# A nanobody against a PemK family regulator

A valine on one strand of the target offers a binder both a hydrophobic side chain to lean on and backbone groups to pair with. The target is a PemK family transcriptional regulator from Bacillaceae, or possibly one domain of it, and the binder is a 122-residue nanobody. All structures and binding effects described here were computed, not measured.

Target sequence: MIKTVKRGEVYLANMDTDVQGVLIVQNNRGNLFSPTTIVLEIKDTKIDYFSLRTIDKSRLIKRVGQLSTYQMQQVSENMTAVILGVREPALV

Starting nanobody: QVQLVESGGGSAQPGGSLRLSCAVSGSDFFPYRMGWFRQAPGKQRELVARIKITKGKKNYADSVKGRFTISRDNGWNTVYLQSNSLKPEDSAVYYCNVDLIIFGEFSEYEYWGQGTQVTVSS

Structure prediction before any mutation:
Amino acid sequence: MIKTVKRGEVYLANMDTDVQGVLIVQNNRGNLFSPTTIVLEIKDTKIDYFSLRTIDKSRLIKRVGQLSTYQMQQVSENMTAVILGVREPALV
Amino acid sequence: QVQLVESGGGSAQPGGSLRLSCAVSGSDFFPYRMGWFRQAPGKQRELVARIKITKGKKNYADSVKGRFTISRDNGWNTVYLQSNSLKPEDSAVYYCNVDLIIFGEFSEYEYWGQGTQVTVSS
């Protein structure tokens, strides 16, 4: 059983219908203390920012990679735009 | 380093069965698509079956549909081809093929096995 996960790690996971790649996006304080984690699904080799899921850690099968710090900065920017609906500020 | 090892090839009678296996070794790689291709003497290499990780979608060549079944383990360390109702036309070298990503660089790679011979007597 996988006990510890970190933001930026990629796992294979048992999702409801099949095994899928998932990117851990929950902060590491949540990852330390919660039996669940928050993931973005990886579809067709790409991160699907419309597939944000909270899953039990027991669904995680094995670690298959980790994104770089730079890649995770891009993930955070995309999540801000896509998931949180942040729009470009008006020019002053 | 990613490596592929095929097994399960050999000889069969018409109507027989063989189960091919491909073990993928290595760490920290995301194997998003795995499959089997085959090549008979004097012919071009052709797709037999493949499976994508997303939704487990399986694709088969028309010539094997209903007779061959592709599957894999939950860890995507091994892909299988259950080859039933074998025909002489199925005789070929069968190659395992894996498409993967190595995260960190987000680079896509393709790997091929060395091939395993399948011979169905005529």

Residues are numbered sequentially along each chain, not by an antibody scheme. In the starting model, that valine, Val64, paired backbone to backbone with the binder's Phe29. Nearby, the target's Val10, Leu12, Ile42 and Leu67 formed a hydrophobic patch. Each trial was built on the best design so far, called the reference, and compared with it.

## The hydrophobic patch and its rim

Trial 1 combined D28N and Y32R in CDR1. Applied to this binder, the pair was predicted to be severely detrimental to binding. Asp28 had formed a salt bridge with the target's Arg63 and rested on Gly65, while Tyr32 had leaned on the target's Thr45. The variant had no reliable pose, so its contacts could not be read. A neutral amide cannot form a salt bridge, which may have mattered, but the edits were not separated.

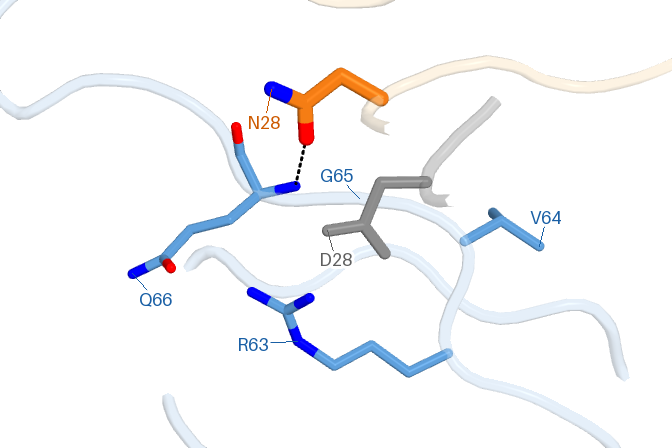
D28N near the target's Arg63, Val64, Gly65 and Gln66, with the old side chain gray, the new one orange and target residues blue. Throughout, dashed lines are the polar contacts of just the one model drawn; the description keeps to bonds found in a majority of the models.

Trial 2 made E108L in CDR3. Per the model, it probably lowered affinity sharply. Glu108 had only grazed the target's Thr45, and the leucine variant could not be placed with confidence. So slight a contact does not explain so large a loss.

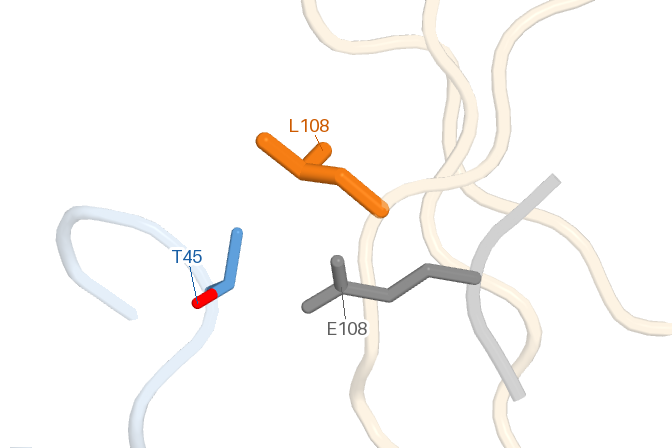
E108L beside the target's Thr45.

Trial 3 paired F30I with Y32R. With these edits, predicted binding fell steeply. The ring of the binder's Phe30 had covered the target's Leu12, Gly21, Ile42 and Val64, and Tyr32 had met Thr45. No dependable pose emerged. A smaller, branched isoleucine might have left part of the patch bare, although the arginine could equally have been responsible.

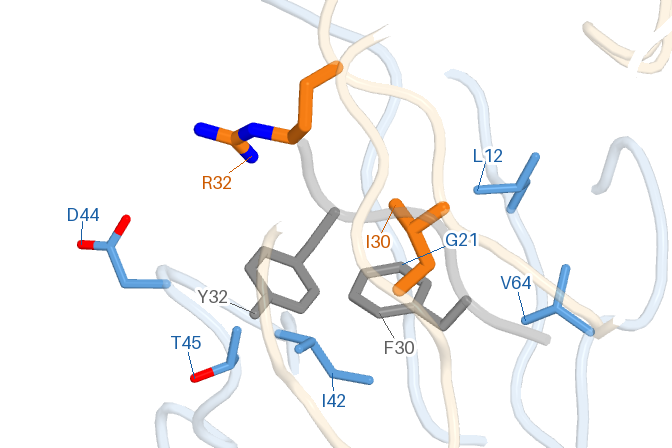
F30I and Y32R with the target's Leu12, Gly21, Ile42, Asp44, Thr45 and Val64.

Trial 4 joined D28N to the CDR3 edit F103L. This form was modelled to grip the target far less tightly. It gave up both the charge that had paired with the target's Arg63 and the ring that had lain against Val10, Ile42 and Leu67. Its position on the target was uncertain.

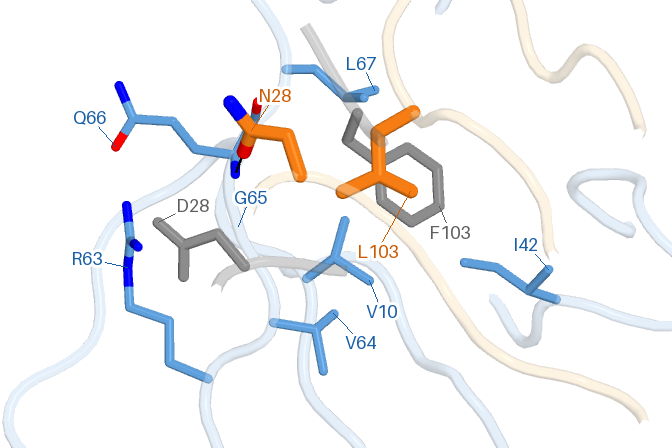
F103L and D28N with the target's Val10, Ile42, Arg63 and Leu67.

Trial 5 tested F103L alone. The edit was predicted to be strongly detrimental, and again no convincing complex formed. Leucine is hydrophobic but smaller than phenylalanine, so in this arrangement it may have been unable to span the target's Val10, Ile42 and Leu67.

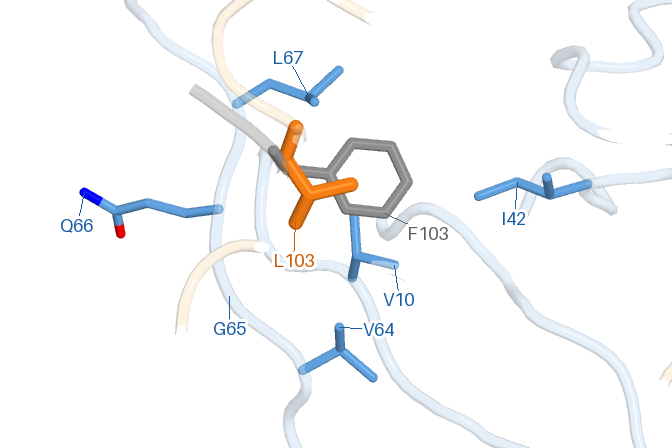
F103L among the target's Val10, Ile42 and Leu67.

Trial 6 tested D28N alone. According to the model, it probably cut affinity heavily, leaving no trustworthy pose. Asparagine keeps the shape of aspartate without its charge, which suggests that the starting arrangement relied on the salt bridge to the target's Arg63. The starting design remained the reference.

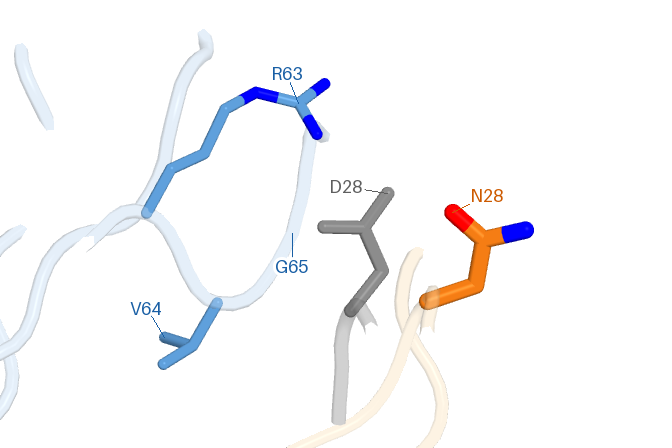
D28N laid onto the earlier design's pose, beside the target's Arg63, Val64 and Gly65.

Trial 7 combined F30I and F103L. With both in place, predicted binding went up. The binder's Ile30 now sat on the target's Val10 and Ile42. Leu103 kept Val10, exchanged Ile42 and Leu67 for Val64 and Gly65, and made a backbone hydrogen bond to Gln71.

CDR1 also shifted. Asp28 left the target's Arg63 and Gly65, took over from Phe29 in pairing with the Val64 backbone, and hydrogen bonded to the backbone of Gln66. The binder's Pro31 settled on the target's Leu12. Since F103L had fared badly alone, the two smaller side chains apparently permitted a different fit together, although F30I was never tested singly. This variant became the reference.

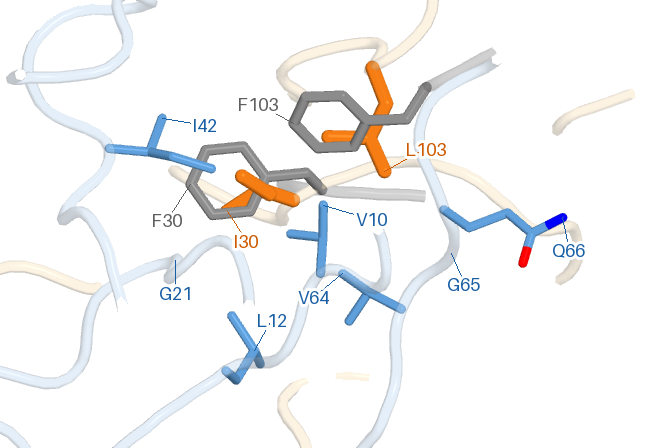
F103L and F30I with the target's Val10, Leu12, Ile42, Val64 and Gly65.

Trial 8 made I101L in CDR3. The leucine form was expected to hold the target much more weakly. Ile101 had rested against the target's Thr45, and its replacement yielded no credible pose. The two side chains differ only in where they branch, so local shape may have mattered, but the contacts did not show how.

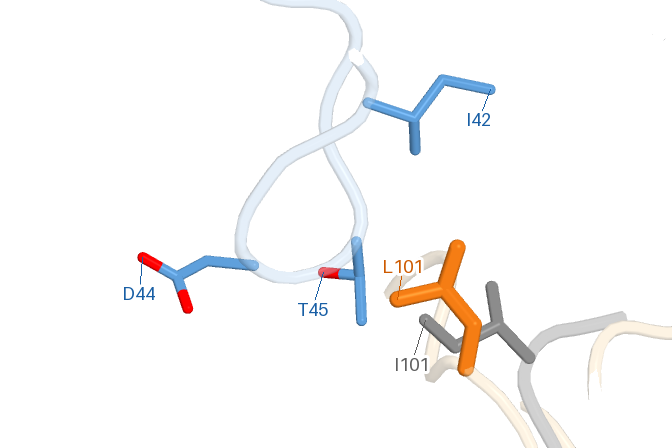
I101L laid onto the earlier design's pose, near the target's Ile42, Asp44 and Thr45.

Trial 9 introduced S27Y and I30V in CDR1. Together they were predicted to be highly detrimental, and the complex was poorly defined. Ser27 had just brushed the target's Val64, while Ile30 had covered Val10 and Ile42. Tyrosine may have crowded the strand, or the shorter valine may have fallen short of the patch.

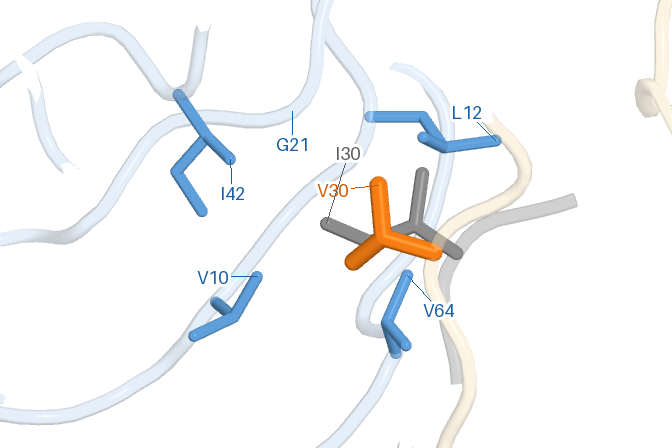
I30V with the target's Val10, Leu12, Gly21, Ile42 and Val64.

Trial 10 paired T54S in CDR2 with L103G. Per the model, they probably reduced affinity greatly, and the binder found no settled position. Thr54 had scarcely reached the target's Asp18, whereas Leu103 had pressed on Val10, Val64 and Gly65. Glycine removes that packing and loosens the loop, making it the likelier cause, though it was not isolated.

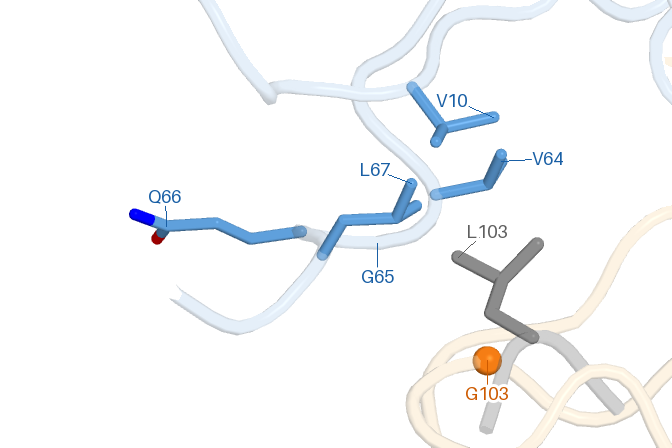
L103G with the target's Val10, Val64, Gly65, Gln66 and Leu67.

## The Val64 strand and the acidic loops

Trial 11 returned to D28N and Y32R. On the current reference, these edits raised predicted binding. Asn28 kept the hydrogen bonds that Asp28 had made to the target's backbone at Val64 and Gln66. Tyr32 had no lasting contact in this pose, whereas the long, positive Arg32 formed a salt bridge with the target's Asp44.

The contrast with trial 1 plausibly arose because position 28 no longer had a salt bridge to lose. Both edits were carried forward, with their separate contributions unknown.

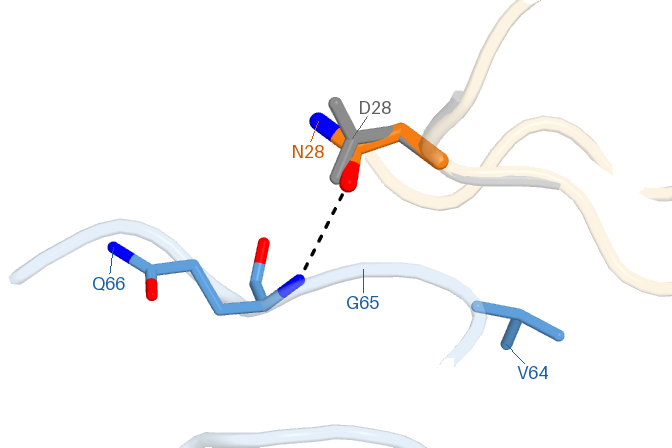
D28N beside the target's Val64, Gly65 and Gln66.

Trial 12 made N28S. The serine form was modelled to grip less tightly. Ser28 touched the target's Val64 and hydrogen bonded to its backbone, but the backbone-to-backbone pairing and the bond to Gln66 were gone. Elsewhere, Ile30 lost the target's Val10 and Leu103 lost its bond to Gln71, while framework Gly75 gained a backbone bond to the target's Lys62. The shorter side chain seems to have anchored CDR1 less well.

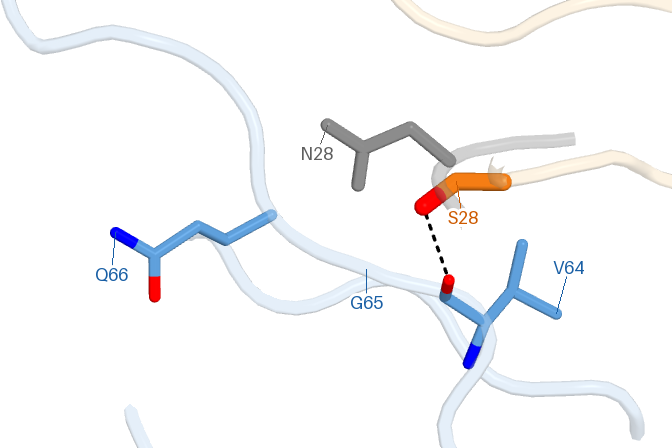
N28S beside the target's Val64, Gly65 and Gln66.

Trial 13 combined R32Y and T54E. These edits were predicted to be detrimental. Tyr32 made no steady contact in place of the salt bridge to the target's Asp44, and Glu54 brought a negative charge close to the target's Asp18. Either lost attraction or added repulsion could account for the result. The bond from Gly75 to Lys62 appeared again, evidently without compensating.

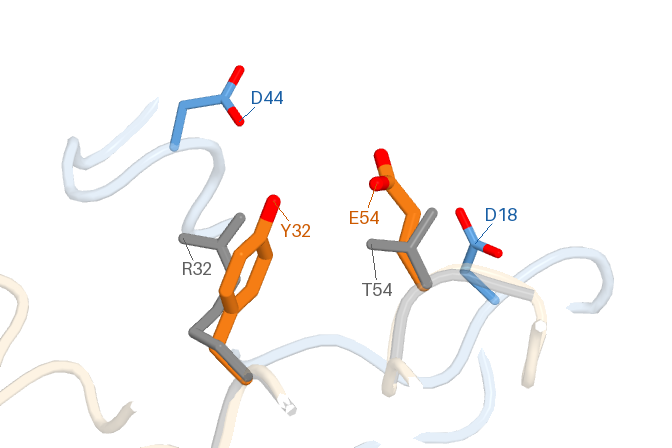
R32Y and T54E with the target's Asp18 and Asp44.

Trial 14 paired N28D with T54V. In the model, they probably lowered affinity. Val54, like threonine, hardly met the target's Asp18. Asp28 merely rested on Val64, without either hydrogen bond to the strand, and the changes at Ile30, Leu103 and Gly75 repeated those of trial 12. That resemblance pointed toward position 28, although aspartate had made those bonds in trial 7 and the valine could have contributed. The trial 11 design remained the reference.

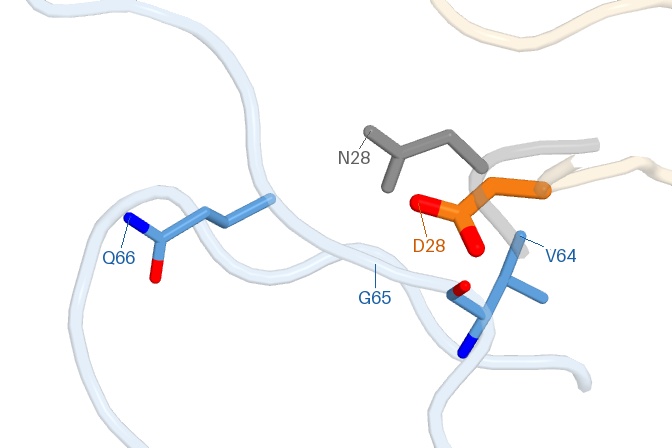
N28D beside the target's Val64, Gly65 and Gln66.

## CDR3 and its neighbours

Trial 15 revisited I101L. With this edit, computed binding went up. Ile101 had contacted the target's Asp44 and Thr45, whereas Leu101 touched only Thr45, and Arg32 gained a hydrogen bond to the Asp44 backbone. In CDR2, Thr54 replaced Ile53 against the target's Val19, and Lys55 traded a backbone bond to Asp18 for a salt bridge. Pro31 left Leu12.

Leucine may have made room for Arg32, which had been absent in trial 8. The edit was retained.

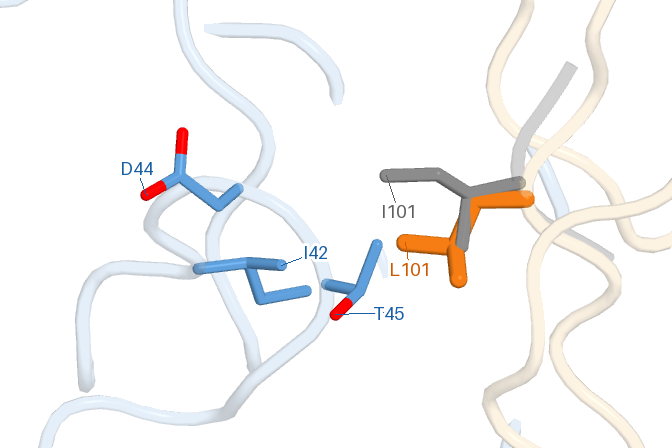
I101L near the target's Ile42, Asp44 and Thr45.

Trial 16 made E105D and S107K in CDR3. This form was predicted to grip the target more tightly. Asp105, like the glutamate, only skimmed the target's Gln71, and neither Ser107 nor Lys107 had a steady partner. Arg32 lost its salt bridge to Asp44, and the binder's Phe106 lost contact with the target's Lys46. The contacts did not explain the gain, but both edits were kept.

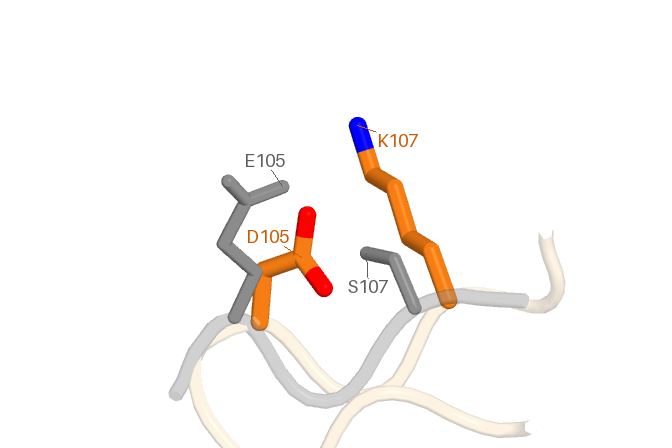
E105D and S107K, with no target residue close enough to be drawn.

## What the target asks of a binder

The trial 16 design was the best overall, with a confidently modelled interface and far better predicted binding than the start. It carried D28N, F30I, Y32R, I101L, F103L, E105D and S107K.

Final nanobody: QVQLVESGGGSAQPGGSLRLSCAVSGSNFIPRRMGWFRQAPGKQRELVARIKITKGKKNYADSVKGRFTISRDNGWNTVYLQSNSLKPEDSAVYYCNVDLLILGDFKEYEYWGQGTQVTVSS

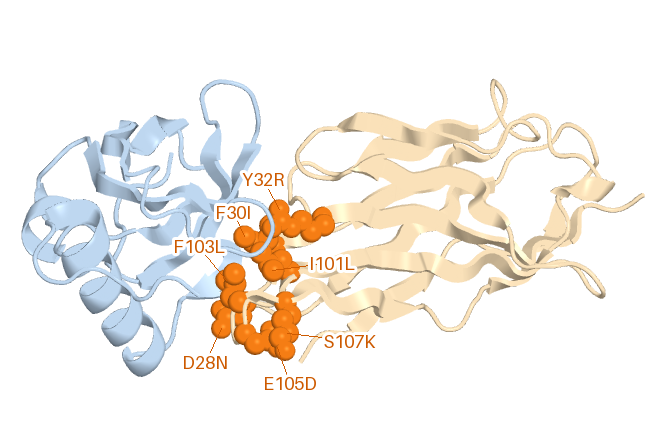
The final complex, with the target pale blue, the binder pale orange and side chains that differ from the start shown as orange spheres.

The predictions favored hydrophobic cover bordered by hydrogen bonds. Binder Ile30 lay on the target's Ile42, Leu103 on Val10, Val64 and Gly65, and Phe106 on Ile42, Ile47 and Leu67. Framework Trp76 covered Leu12, Val19 and Ile61. Along the edge, Asn28 bonded to the target's backbone at Val64 and Gln66, while the backbones of Leu103 and Gly104 engaged Gln71.

At the target's acidic loops, the predictions favored long, basic side chains: Arg32 against Asp44, finally through packing and a backbone bond, and Lys55 paired with Asp18. Beside them, binder Leu101 met Thr45 and Thr54 met Val19.

The models disfavored serine at binder position 28 and, on the starting design, leucine at 108. Paired edits also cautioned against an acid at 54, a bulky residue at 27, and shrinking 30 to valine or 103 to glycine. These preferences depended on context: D28N, F103L and I101L each harmed predicted binding in one setting and belonged to an improvement once other positions had changed.